How do you cover a greasy patch on a protein when charged groups sit right beside it? That is the problem posed by our target, a bacterial DinB-like domain-containing protein. Its helices and loops present aliphatic and aromatic side chains alongside carboxylates and exposed backbone, so a binder has to displace water without leaving polar groups short of partners.

Here is the target: MQSIDLIRDNLKKSRDRVLARVEEMREHCTVFPTPKGGSHTLWVLGHLAYIEALVVRQFMMGEPNPLAEWEEVFDGADVSGDISRFPPFEQVLAKCREVRESTVRLLDSLSEDALDRPSAKIPAGFEDTFGTYRLCLQYVADHWYMHRGQLADARRAAGLERIWL

And here is the starting nanobody: EVQLVESGGRLVRTGGSLRLSCAASGDTFSIEKSGWFRQAPGKEREVVAEIGGIMGSTWHADFVKGRFTISRDNAKNTVYLQMNSLKPEDTAVYYCAAAVYTSADRFYTHWGQGTQVTVSS

Here is the predicted structure of the unmutated complex.
């Protein structure tokens, strides 16, 4: 199996597994994981879409971030604020799907050796995380899994039964 | 584990400037956001400014807007608070804090020891 095939498989598996849990929370997507607040499911969904667009389109490819307008809400500075600032769940989900379709089309246009190309435009200090196409794509797959704990806590707070992610 | 060490607190005159530093060490990859807090004698600890996300999005409390600026240097794992136009009411112990990805609530779970800022008339 070539590395690009493994990366494609990891991107699909991590997203499908985590997104299934997110979609189960559709009716509870603004339920905070704790009484003191925290990252609710709607923020997690938008955040995952925002970061994928940022890493793949801006860092890796050097293009303007297609979700640049989401930075204030979804980059992660403060999620305890006014719930009315968030787009509806279905709008966020549709954008998430659009971003992934764009990522897959890009991945289908890449050769195996493209994975070692330097990323076009990354913030200083992130060279070890985003420095090549390989690193960017691997980060996106891993990033979906990094939010499993927050999703499990939000699910528990909403009264749904415990699941494995 | 994440460890945080503040530095830079000192006595300054009203109208003066000061820069606080917060050096992070250990598992710094797990830091999702950082913040500066302060606590004056007899008062509750209050958030001054926050910085987070890959792009370094910032938020500042209204009582410091235009005077204080949070920033960070990812290569040095250091967060800064530039404090300008200091007033006596800014006198407090200033704390650096971090929220890590392993926290479900994104609440600040890691704290420095604090650095004293004293603003004289």
């Amino acid at each position: 199996m070539q590395s690009i095939d493994l990366i494609r498989d990891n991107l699909k598996k991590s997203r499908d597994r985590v997104l299934a849990r997110v979609e189960e929370m559709r009716e509870h997507c603004t339920v905070f994981p704790t009484p003191k607040g925290g990252s609710h499911t709607l923020w997690v969904l938008g955040h995952l879409a925002y970061i994928e667009a940022l890493v793949v389109r801006q860092f890796m490819m050097g293009e303007p971030n297609p979700l640049a307008e989401w930075e204030e809400v979804f980059d992660g500075a403060d999620v305890s604020g006014d719930i009315s600032r968030f787009p509806p769940f279905e709008q966020v989900l549709a954008k998430c799907r659009e971003v992934r379709e764009s990522t897959v089309r890009l991945l289908d246009s890449l050769s195996e050796d493209a994975l070692d190309r330097p990323s076009a435009k990354i913030p200083a200090g992130f060279e070890d995380t985003f420095g090549t196409y390989r690193l960017c794509l691997q980060y996106v797959a891993d990033h979906w899994y990094m939010h499993r704990g927050q999703l499990a806590d939000a699910r528990r707070a909403a009264g749904l039964e415990r699941i494995w992610l | 584990e994440v460890q945080l060490v503040e530095s830079g607190g000192r006595l300054v005159r009203t109208g003066g400037s000061l820069r606080l530093s917060c050096a992070a060490s250990g598992d710094t990859f797990s830091i999702e956001k950082s913040g500066w807090f302060r606590q004056a004698p007899g008062k509750e600890r209050e958030v001054v400014a926050e910085i987070g996300g890959i792009m370094g999005s910032t938020w500042h409390a209204d009582f410091v807007k235009g005077r204080f600026t949070i920033s960070r240097d990812n290569a040095k794992n250091t967060v800064y608070l530039q404090m300008n136009s200091l007033k006596p009411e800014d006198t407090a112990v200033y704390y650096c804090a971090a929220a890590v990805y392993t926290s479900a609530d994104r609440f600040y779970t890691h704290w420095g020891q604090g650095t004293q800022v004293t603003v004289s008339s």

Numbering runs sequentially along each chain, with no antibody scheme. Every structure, and every verdict on whether binding rises, falls or holds, is computed rather than measured.

At the outset, the binder's CDR2 sets I54 and M55 against the hydrophobic patch around target L54 and F59. CDR3 lays Y101 on target M146 and H147, and R106 on target W43. We compare each variant with its parent, the best design so far.

We begin with D to G at position 105, in CDR3, which is expected to help. The aspartate rested on target T34, while glycine only grazes target P33 and D153, and binder R106 and F107 each give up a contact. Lost packing hardly explains a gain; removing a negative charge near target D153, or freeing the backbone, might. This variant becomes the parent.

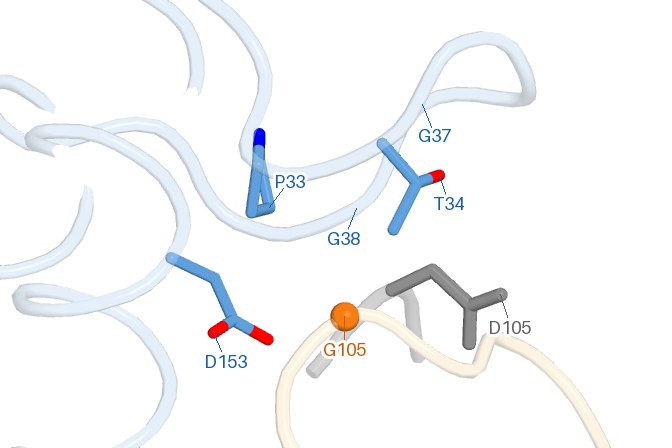
D to G at position 105 near target P33, T34 and D153, with the old side chain gray, the new orange and target residues blue. Each close-up shows one of several predicted models, with close polar atoms joined by dashes; the description keeps to bonds found in a majority of the models.

Next come F to M at position 29, E to K at 50, I to L at 54 and M to Y at 55. The predicted loss is large. In the parent, F29 of CDR1 lies against target T129, Y139 and M146, while I54 and M55 cover the hydrophobic patch. The variant cannot be placed reliably, so we can't assign blame, and we keep the parent.

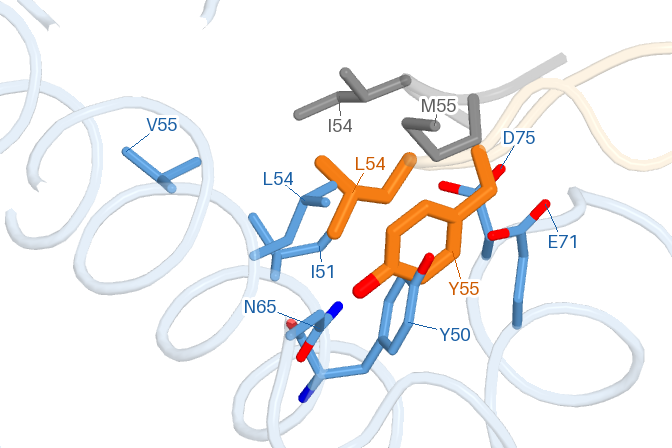
I to L at position 54 and M to Y at 55, overlaid on the parent's pose near target I51, L54 and D75.

Now take G to I at position 52, I to L at 54, S to R at 57 and A to S at 104. Together they are predicted to strengthen binding. Leucine keeps most of isoleucine's hydrophobic partners, and I52 merely brushes the target. Arginine trades serine's hydrogen bonds to target E71 and D75 for a salt bridge with E72. In CDR3, S104 gains hydrogen bonds to target D153 and the S39 backbone. No replacement can claim the credit alone, and all four carry forward.

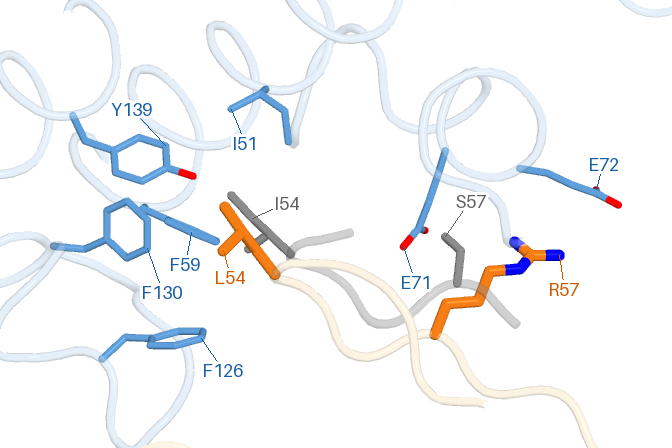
I to L at position 54 and S to R at 57, with target F59, E72, F126 and Y139.

M to T at position 55 is expected to hurt. Methionine lay against target L54 and F59; threonine instead hydrogen-bonds to target D75, and binder R57 loses hold of target E72. A short polar side chain seems a poor substitute for that hydrophobic reach, so methionine stays.

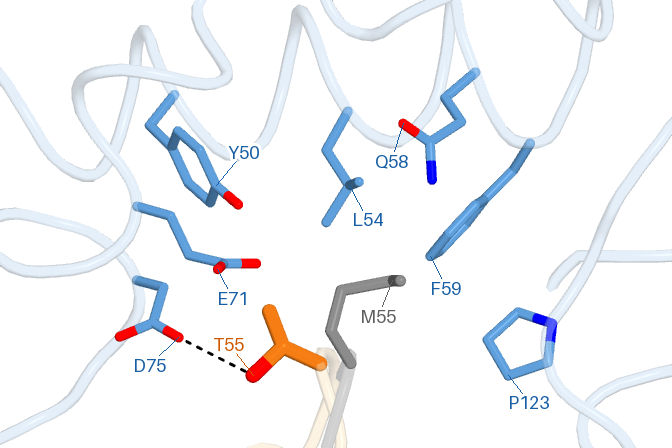
M to T at position 55, with target L54, F59 and D75.

Another variant combines E to L at position 32, E to L at 50, Y to F at 101 and S to T at 103, for a predicted loss. Binder L32 picks up target G76, and F101 keeps tyrosine's partners, while L50 and T103 make no lasting contact. Elsewhere, the binder's R57 salt bridge goes, as does CDR3 packing against target W43 and K36. The cost may therefore be indirect, and none of these is kept.

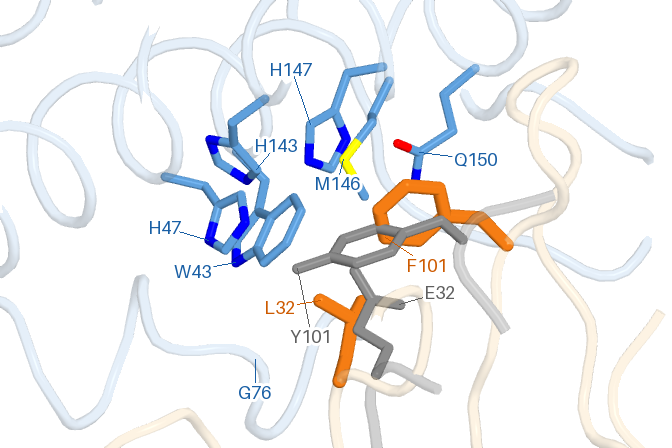
Y to F at position 101 and E to L at 32, with target G76, M146 and H147.

R to Q at position 57 is predicted to weaken binding. Where arginine paired with target E72, neutral glutamine only skims target E71 and A77, and binder L54 slips off target F59. A long, positive side chain appears to suit this acidic edge, and we retain it.

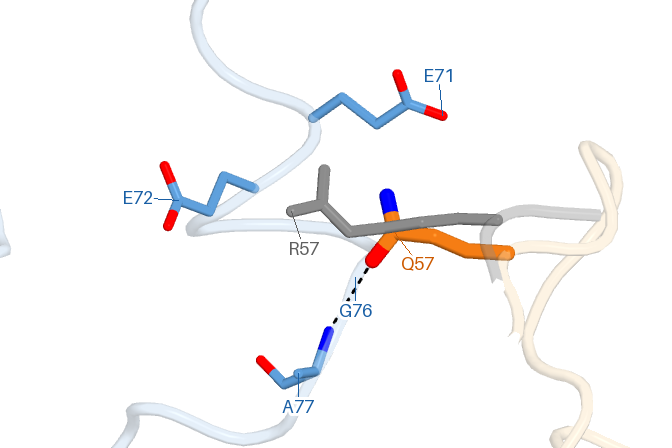
R to Q at position 57, with target E71, E72 and A77.

With S to D at position 104, predicted binding is essentially unchanged. Serine's hydrogen bonds to target S39 and D153 disappear, leaving aspartate in glancing contact, while binder F107 gains target G37. Those bonds may be worth less than they look. The parent stands.

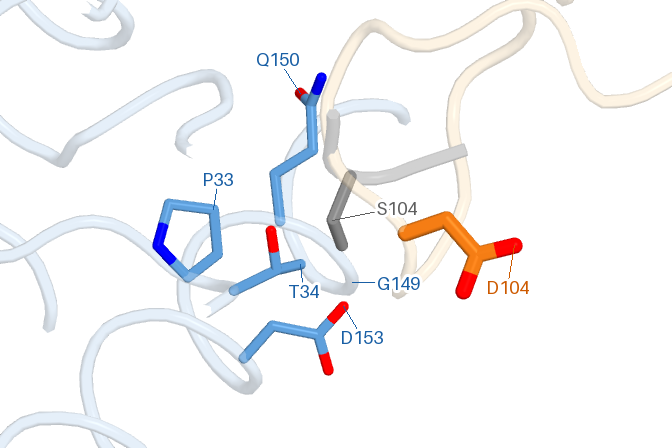
S to D at position 104, with target P33, T34 and D153.

M to F at position 55 is expected to hurt badly. Methionine's contacts with target L54 and F59 might suggest that any greasy residue would do, yet this variant has no dependable pose and is dropped. Perhaps a rigid ring cannot fit where a flexible chain does.

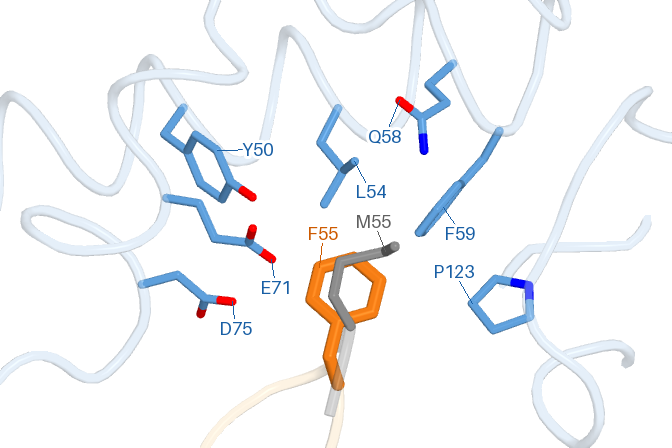
M to F at position 55, with target Y50, L54 and F59.

L to D at position 54 brings a large predicted loss. The binder's leucine nestles among target L54, F59, F126, F130 and Y139, and with aspartate no convincing complex emerges. Stripping water from a carboxylate to bury it among such side chains is probably too costly. Leucine remains.

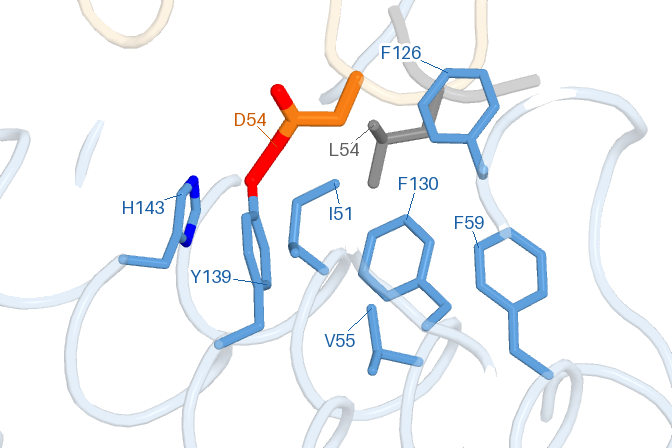
L to D at position 54, with target F59, F126, F130 and Y139.

For R to H at position 57, the prediction is weaker binding. Histidine, shorter and mostly uncharged, finds no stable partner in place of arginine's salt bridge to target E72. As with glutamine, reach and charge may both matter, so arginine stays.

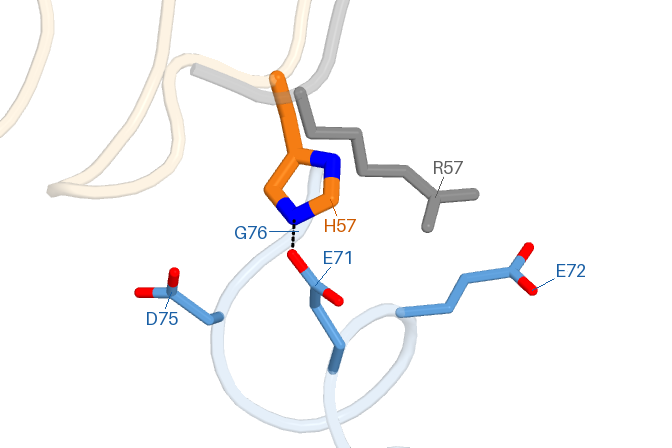
R to H at position 57, with target E71, E72 and D75.

S to A at position 104 restores the original residue and is predicted to be about neutral. The hydrogen bonds to target S39 and D153 go, suggesting that serine contributed little to the earlier joint gain. Binder R57 also loses its salt bridge, so that one bond may not be arginine's whole value. We stay with the parent.

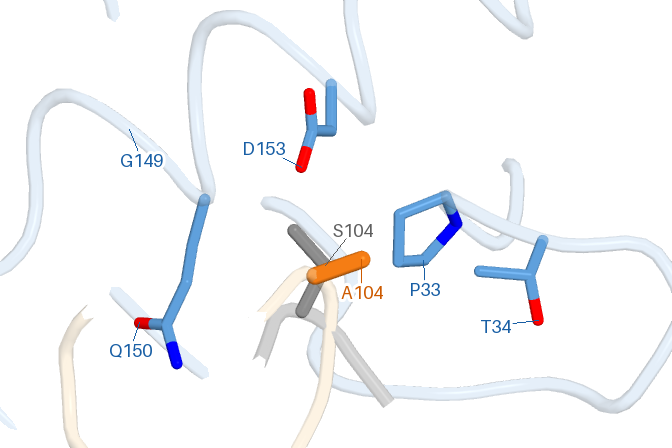
S to A at position 104, with target P33, Q150 and D153.

Consider F to R at position 29, M to V at 55, R to T at 57 and Y to R at 101. This set is predicted to weaken binding greatly. Binder position 29 exchanges packing against target Y139 and M146 for a hydrogen bond to T129. Valine misses target F59 and threonine misses target E72, although R101 still lies along target M146 and H147. Several losses plausibly add up, and the set is discarded.

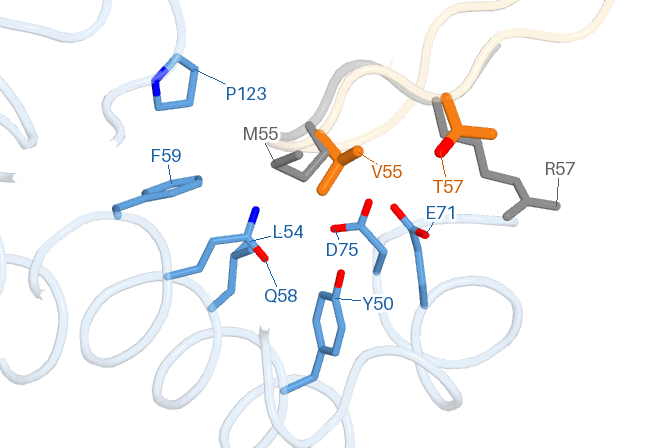
M to V at position 55 and R to T at 57, with target L54, F59 and E71.

Y to A at position 101 gives a predicted gain. Tyrosine covered target M146 and H147; alanine keeps M146 and makes a backbone hydrogen bond to target Q150. Farther off, the binder's framework A75 bonds backbone to backbone with target G125, and R106 forms a salt bridge with target D75. Removing the ring may let the whole nanobody settle more snugly. This is our new parent.

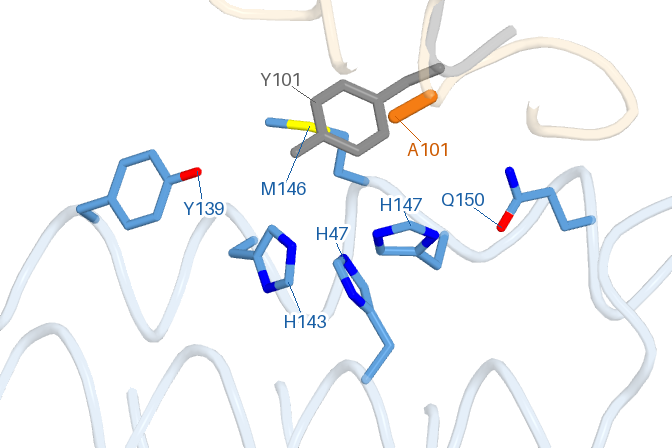
Y to A at position 101, with target M146, H147 and Q150.

S to N at position 104 is expected to make little difference. Asparagine hydrogen-bonds to target D153 just as serine does, though binder A101 loses its bond to target Q150. The position again looks tolerant, and serine is kept.

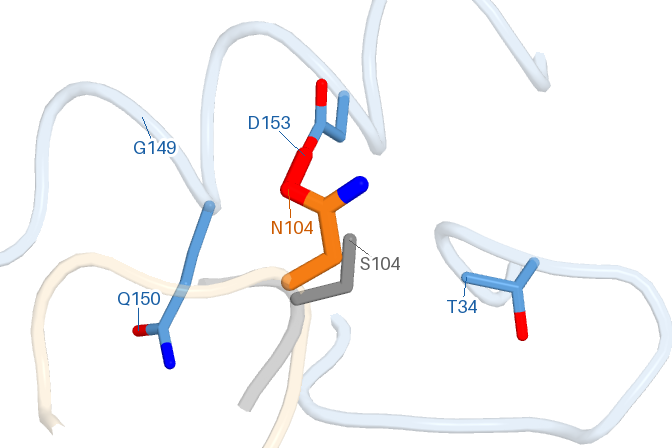
S to N at position 104, with target T34, Q150 and D153.

L to Y at position 54 is expected to hurt. Tyrosine stays in the patch, swaps target L54 for I51 and even hydrogen-bonds to target Y139, while binder R57 pairs with target D75. But binder F29 leaves target Y139, and A75 leaves target G125. The larger ring may disturb the fit around it, so we keep leucine.

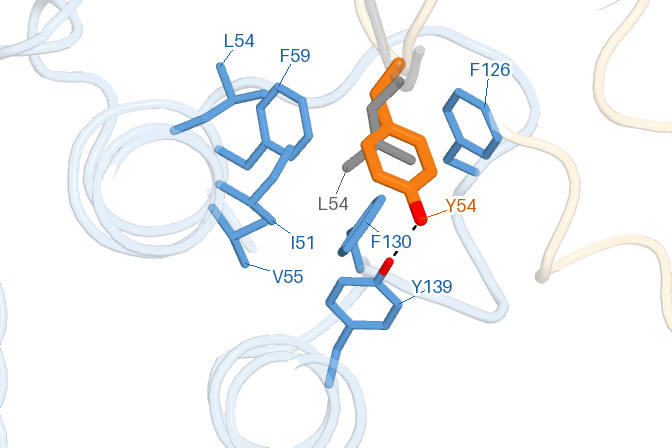
L to Y at position 54, with target I51, F59, F126 and Y139.

Now combine E to S at position 32, G to H at 53, L to K at 54 and R to N at 106. A large loss is predicted. In the parent, E32 and G53 touch the target lightly, whereas L54 fills the patch and R106 engages target W43, D75 and G76. The variant has no trustworthy pose and is set aside. A buried lysine and a missing arginine are reasonable suspects, but neither is tested alone.

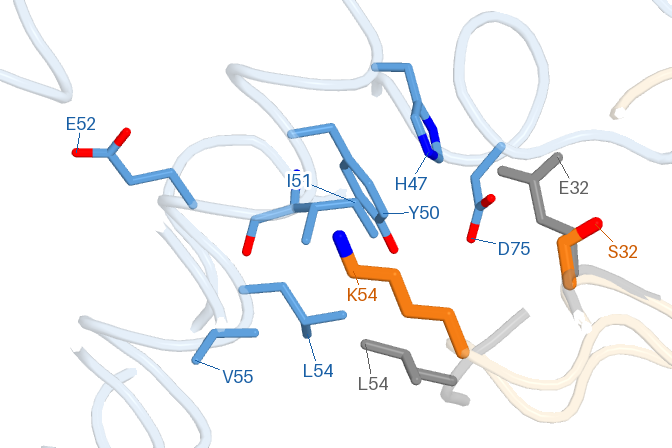
L to K at position 54 and E to S at 32, overlaid on the parent's pose near target H47, I51 and L54.

The best design overall thus carries I52, L54, R57, A101, S104 and G105. Its interface is modelled with confidence, and it is predicted to bind far better than the starting nanobody.

Here is its sequence: EVQLVESGGRLVRTGGSLRLSCAASGDTFSIEKSGWFRQAPGKEREVVAEIIGLMGRTWHADFVKGRFTISRDNAKNTVYLQMNSLKPEDTAVYYCAAAVATSSGRFYTHWGQGTQVTVSS

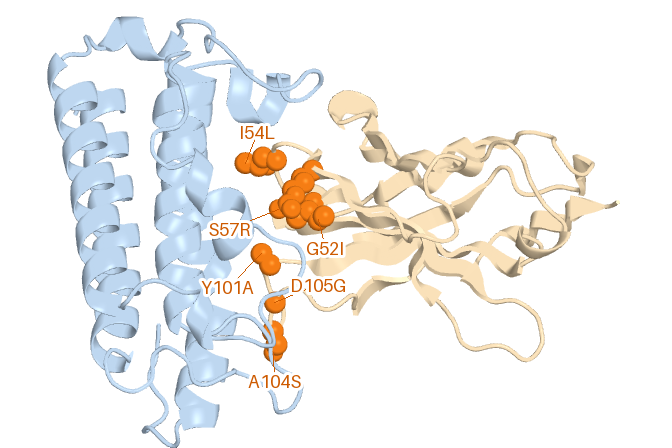
The whole final complex, with the target pale blue, the binder pale orange and side chains that differ from the start as orange spheres.

So what does this target want? The predictions favor a hydrophobic center in CDR2: leucine at binder position 54 among the target's aromatic rings, and flexible methionine at 55 against target L54 and F59. Binder F29 extends that cover to target Y139 and M146, though it is never varied alone. At the acidic edge, they favor arginine at 57, with R106 retained beside target D75. Binder K33, N74 and A75 add hydrogen bonds to the target's loop backbone, and F107 rests along target K36 to G38.

In CDR3, the predictions prefer alanine to tyrosine at 101 and glycine to aspartate at 105, while 104 accepts several small or polar residues. They argue against charge at 54, aromatic bulk at 54 or 55, a short polar residue at 55, and glutamine or histidine at 57.